The target is a ribosome maturation factor RimM PRC barrel domain-containing protein from unclassified Lachnospiraceae, possibly a single domain of it.

Target sequence: MIGMHVFTEDGTEFGTLRDVLETGANDVYIIDTTDGKEVLVPAIKQCILNVDIEEQKMTIHLLEGLV

Starting antibody Fv, each chain numbered sequentially: VH: QVQLPESGPRLVKPSETLSLTCSVSGESISSGYGYWTWIRQHPGKGLEWIGNIFFIGIANYSPSLKTRLTISIDTSKNQFYLRLNSATAADTAVYYCARMPLISRRIPDPNNYIDVWGQGTTVTVSS VL: DIVMTQSPLSLPVTPGEPASISCRSSQSLLSSYGNIRLDWYLQKPGQSPQLLIYLASNRASGVPDRFSGSGSGTYFTLKISRVEAEDVGVYYCMQSVSAPWTFGQGTKVEIK

All structures here are modelled, and their binding effects are predictions rather than measurements.

## Step 1: heavy-chain 58

Replacing I with V at heavy-chain position 58, in CDR-H2, is predicted to be neutral. Both side chains rest against target P42 and I44, so the extra methyl group seems dispensable. The starting design remains the parent.

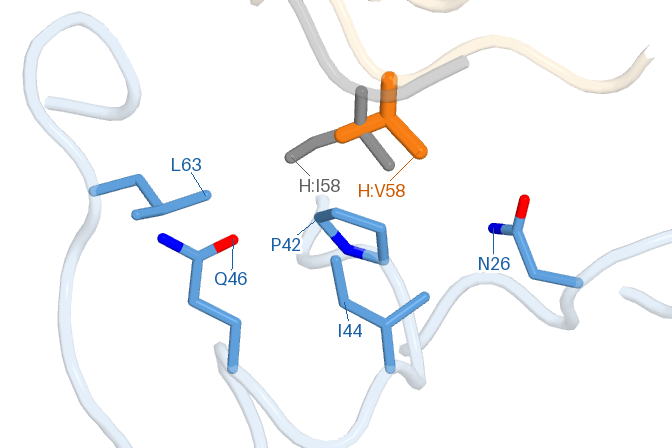
I to V at heavy-chain position 58 near target P42 and I44, with the old side chain gray, the new one orange and target residues blue. In every panel, a dashed line is a polar contact in that particular model; the text follows the consensus of the predictions, so the two can differ.

## Step 2: heavy-chain 35, 56 and 100

Together, heavy-chain Y to W at position 35, I to F at position 56 and M to T at position 100 are predicted to weaken binding. In the parent, Y35 lies against target T23 and V28 and hydrogen-bonds to N26, I56 covers target P42, L63, G65 and L66, and M100 meets target T23. The variant cannot be placed reliably. Larger rings may crowd the interface, but no single replacement can be blamed, and none is kept.

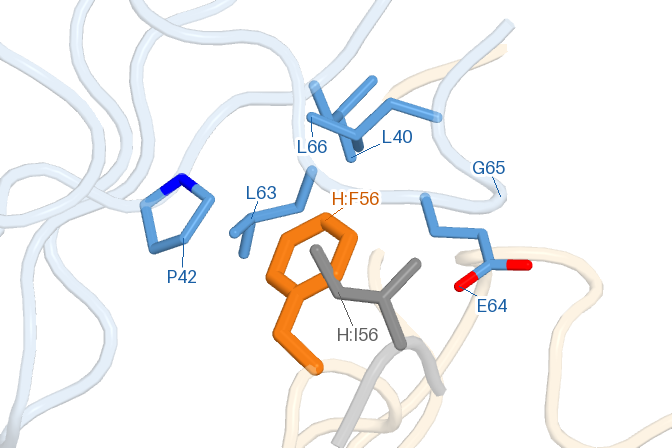
I to F at heavy-chain position 56, with target P42, L63, G65 and L66.

## Step 3: heavy-chain 56

I to V at heavy-chain position 56 is predicted to leave binding about the same. The shorter side chain holds on to target P42 and L66 while giving up L63 and G65, which suggests that the retained contacts matter more. The parent keeps I56.

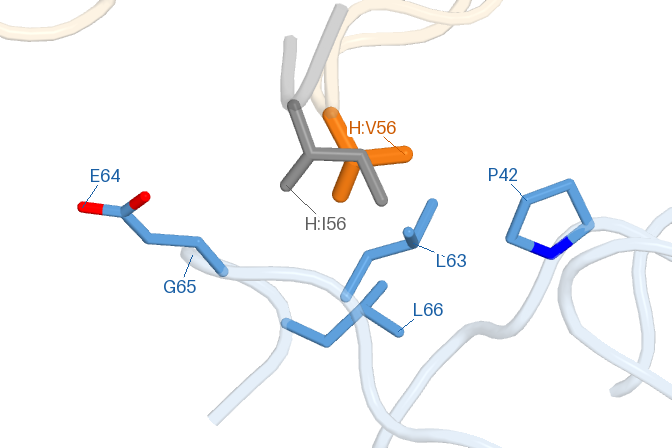
I to V at heavy-chain position 56 beside target P42, L63, G65 and L66.

## Step 4: heavy-chain 33

With Y to F at heavy-chain position 33, in CDR-H1, the antibody is predicted to bind more weakly. The tyrosine leans on target L40 and hydrogen-bonds to target E38. Phenylalanine lacks the hydroxyl for that bond, a plausible cause, although the variant's pose is too uncertain to confirm it. Y33 stays.

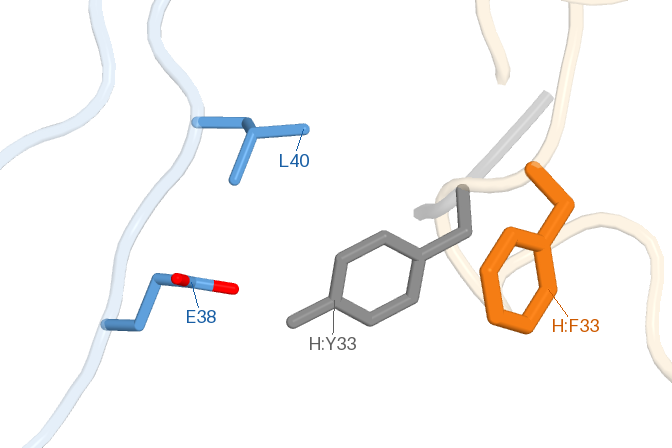
Y to F at heavy-chain position 33, overlaid on the parent's pose, with target E38 and L40.

## Step 5: light-chain 98

S to D at light-chain position 98, in CDR-L3, is predicted to be neutral. Either residue only grazes target G24, so the added charge has no evident partner. The parent is unchanged.

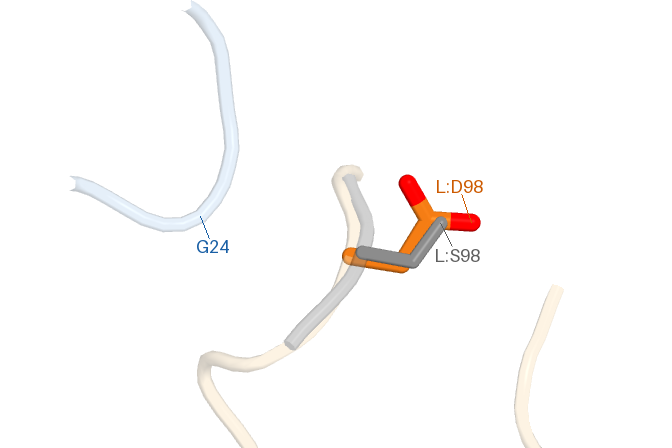
S to D at light-chain position 98 near target G24.

## Step 6: heavy-chain 35, 105 and 109

Heavy-chain Y to F at position 35, R to S at position 105 and D to P at position 109 are jointly predicted to strengthen binding. F35 stays against target T23, loses V28, and packs against N26 where tyrosine formed a hydrogen bond. In CDR-H3, S105 brushes target D19, whereas R105 had no lasting contact. Position 109 has none before or after, though proline could stiffen the loop.

Heavy-chain R106 also gains contact with target R18, and light-chain W101 bonds to the backbone of target G24. The credit cannot be divided, and all three replacements enter the new parent.

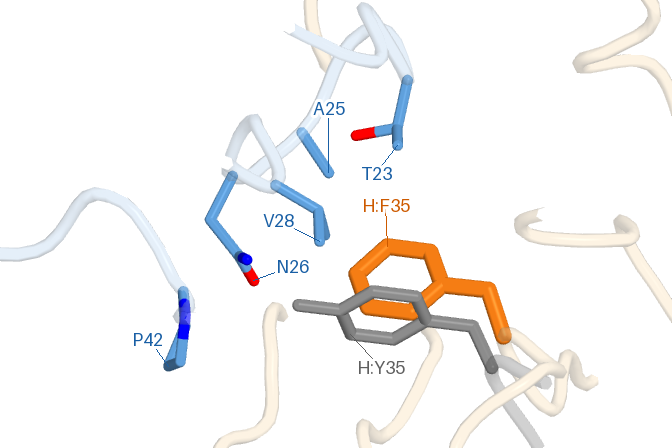
Y to F at heavy-chain position 35 among target T23, N26 and V28.

## Step 7: heavy-chain 54

Replacement of F with L at heavy-chain position 54, in CDR-H2, is predicted to destabilize the complex. The ring spans target L40 and P42, while leucine only skims target V28. Heavy-chain F55 and I56 also lose target G65, and I56 loses L63. A broad aromatic face seems to seat this loop on the nonpolar patch, and F54 is retained.

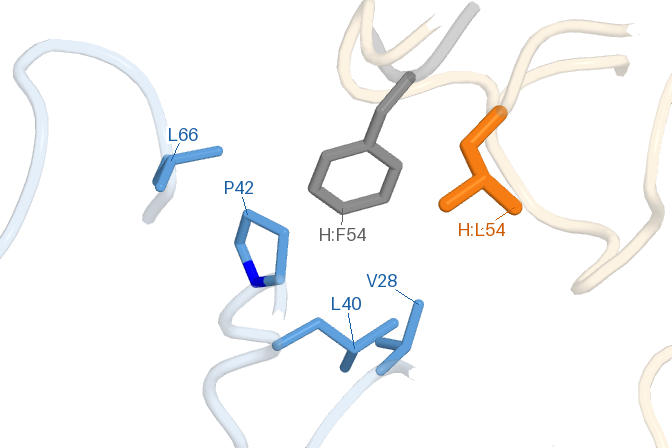
F to L at heavy-chain position 54, with target V28, L40 and P42.

## Step 8: heavy-chain 54 and 112, light-chain 31

Heavy-chain F to S at position 54 and N to G at position 112, with light-chain S to V at position 31, are predicted to diminish binding sharply. No dependable pose emerges. The replacements remove the ring on target L40 and P42, the side chain on target L21 and a hydroxyl bonded to target E22, respectively. Losing F54 probably contributes, given step 7, and the set is dropped.

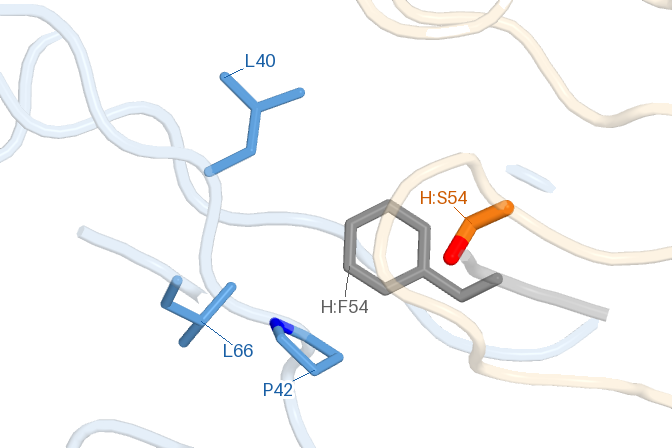
F to S at heavy-chain position 54 near target L40, P42 and L66.

## Step 9: heavy-chain 104, light-chain 37 and 101

Combining heavy-chain S to P at position 104 with light-chain R to K at position 37 and W to F at position 101 is predicted to be deleterious. P104 trades a hydrogen bond with target D19 for packing on I30. K37 still bonds to the backbone of target E22 but no longer packs against that residue. F101 touches target G24 but lacks the indole NH that bonded to its backbone.

Heavy-chain contacts with target G65 and R18 also disappear, while heavy-chain N112 gains target T23. Any of the losses could matter, and the parent stands.

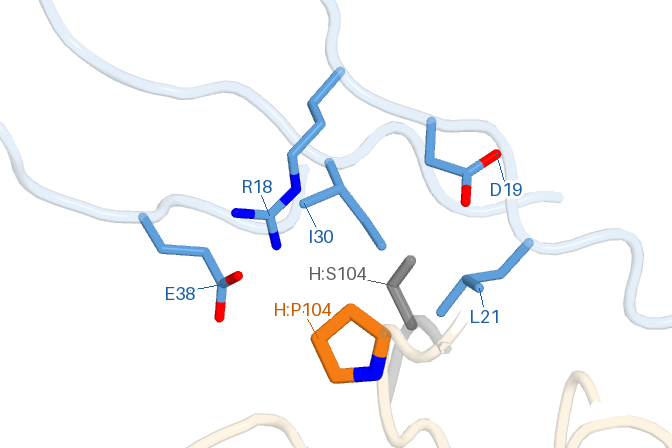
S to P at heavy-chain position 104, with target D19 and I30.

## Step 10: heavy-chain 33, 55 and 102

Heavy-chain Y to V at position 33, F to L at position 55 and L to R at position 102 are predicted to weaken binding greatly. In the parent, Y33 engages target E38 and L40, F55 covers target G65 and L66, and L102 sits on target L21 and V28. Losing two rings and putting a charge on a nonpolar surface could all be costly, but the variant has no trustworthy pose to check. It is discarded.

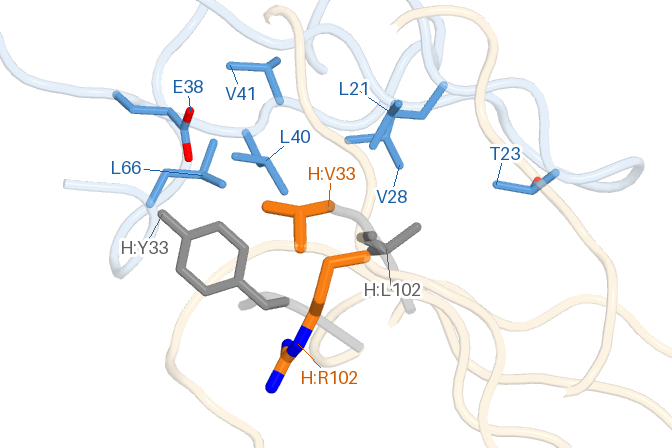
Heavy-chain L to R at position 102 and Y to V at position 33, overlaid on the parent's pose, with target L21, V28, E38 and L40.

## Step 11: heavy-chain 52

N to T at heavy-chain position 52, in CDR-H2, is predicted to boost binding. Both residues make only glancing contact with target A25, so direct contacts do not explain the gain. Heavy-chain I58 now reaches target L63, hinting that the branched threonine adjusts the loop. This variant becomes the parent.

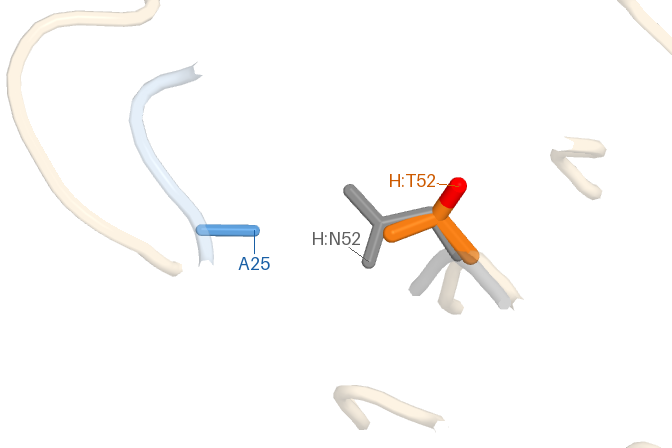
N to T at heavy-chain position 52 beside target A25.

## Step 12: heavy-chain 103, light-chain 33 and 101

With heavy-chain I to T at position 103, plus light-chain Y to H at position 33 and W to E at position 101, the antibody is predicted to bind far more weakly. Position 103 remains peripheral, near target L21. H33 keeps target E22 and the hydrogen bond to D27 but loses V20. E101 hardly reaches target G24 and A25, where tryptophan packed and made a backbone hydrogen bond.

Heavy-chain F35, I58 and M100 also lose contacts, while N112 gains target T23. The missing indole is a likely but unisolated cause, and nothing is carried forward.

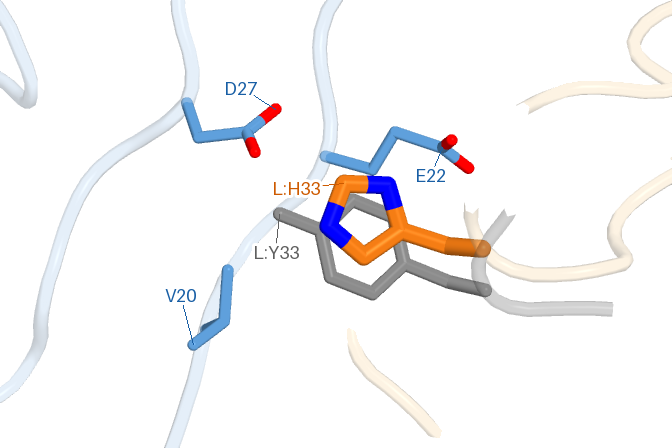
Y to H at light-chain position 33, with target V20, E22 and D27.

## Step 13: light-chain 33

Y to R at light-chain position 33, in CDR-L1, is predicted to stabilize the complex. Tyrosine lay against target V20 and E22 and bonded to D27. Arginine gives up V20 and D27 but forms a salt bridge with target D19, still packs on E22 and bonds to it through its own backbone.

New hydrogen bonds also join heavy-chain N112 and light-chain S32 to target E22, and light-chain S96 to target G24. A long, positive side chain appears to suit this acidic stretch, and R33 joins the parent.

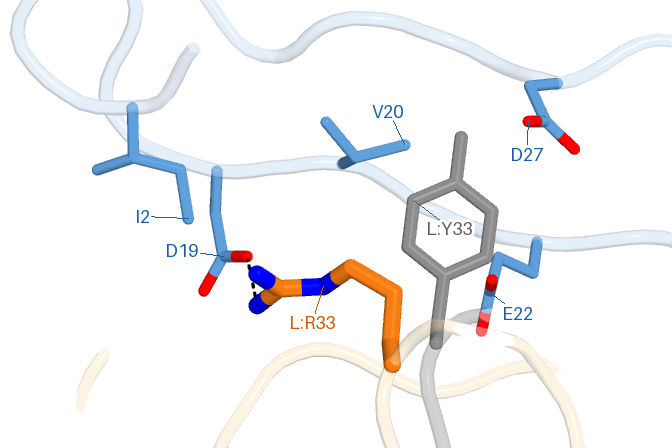
Y to R at light-chain position 33 near target D19, V20, E22 and D27.

## Step 14: light-chain 101

On its own, W to F at light-chain position 101 is predicted to be strongly deleterious. Both rings contact target G24, but only tryptophan can hydrogen-bond to the target backbone, here at T23. Heavy-chain N112 shifts its bond from target E22 to T23, and heavy-chain I56 and I58 lose target G65 and L63, respectively. The indole seems to anchor the pose, consistent with steps 9 and 12, and W101 stays.

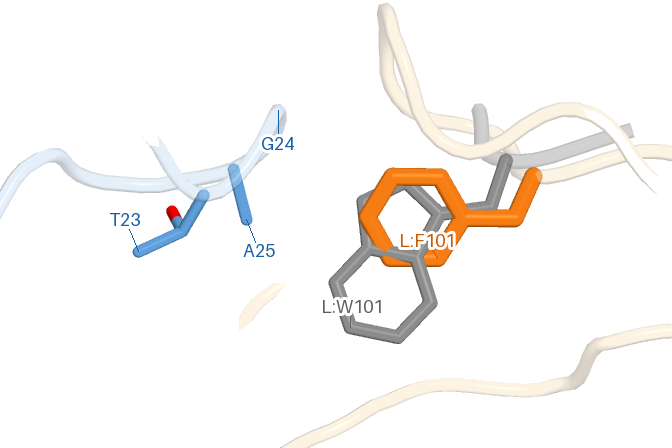
W to F at light-chain position 101, with target T23, G24 and A25.

## Step 15: heavy-chain 104

S to P at heavy-chain position 104, now alone, is predicted to be neutral. In this parent, serine only brushes target R18 and I30, and proline settles against I30 without evident benefit. The loss in step 9 may therefore lie with the light-chain replacements, though that parent differed. S104 is kept.

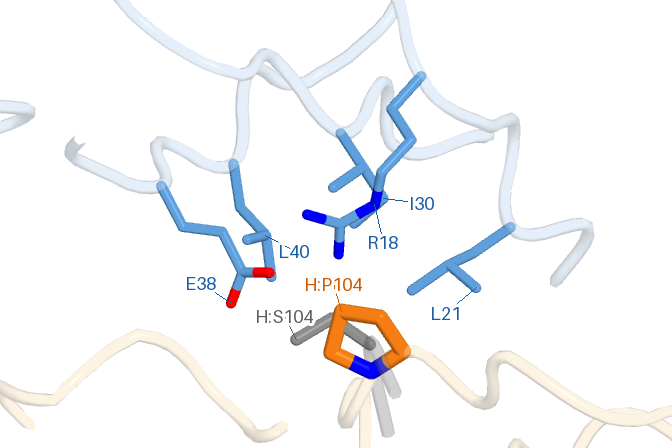
S to P at heavy-chain position 104 near target R18 and I30.

## The resulting design

The best design comes from step 13 and is predicted to bind much more tightly than the start, with a confidently modelled interface. It carries heavy-chain F35, T52, S105 and P109, and light-chain R33.

Final sequence: VH: QVQLPESGPRLVKPSETLSLTCSVSGESISSGYGFWTWIRQHPGKGLEWIGTIFFIGIANYSPSLKTRLTISIDTSKNQFYLRLNSATAADTAVYYCARMPLISSRIPPPNNYIDVWGQGTTVTVSS VL: DIVMTQSPLSLPVTPGEPASISCRSSQSLLSSRGNIRLDWYLQKPGQSPQLLIYLASNRASGVPDRFSGSGSGTYFTLKISRVEAEDVGVYYCMQSVSAPWTFGQGTKVEIK

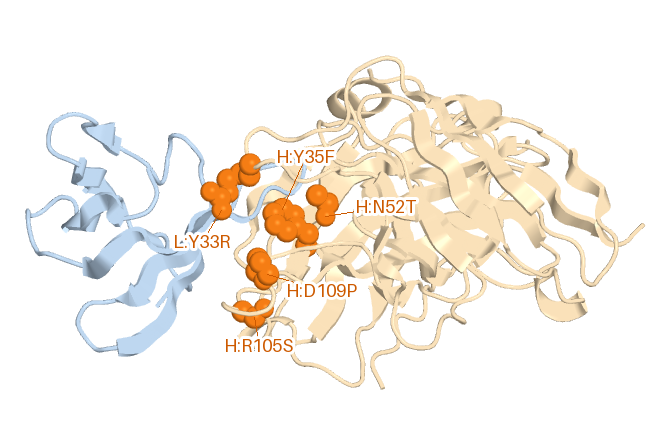
The final complex, with the target pale blue, the antibody pale orange and side chains that differ from the start as orange spheres.

## What the predictions favor

On the target's nonpolar surface, the predictions favor an aromatic heavy-chain F54 over P42, with branched hydrophobic residues at heavy-chain positions 56 and 58 reaching toward I44, L63 and L66. Valine is tolerated at either one. Heavy-chain F35, M100 and L102 cover target L21, T23 and V28, although their individual contributions are not isolated. Tyrosine is preferred to phenylalanine at heavy-chain position 33, beside target L40, even though its bond to E38 is absent from the final model. Threonine is favored over asparagine at heavy-chain position 52, probably for indirect reasons.

Along target D19 to G24, the predictions favor positive charge and hydrogen-bond donors: light-chain R33 for D19, light-chain S31, S32 and R37 and heavy-chain N112 for E22, and light-chain W101 for the T23–G24 backbone. The clearest things to avoid are losing that indole, the heavy-chain F54 ring or the heavy-chain Y33 hydroxyl.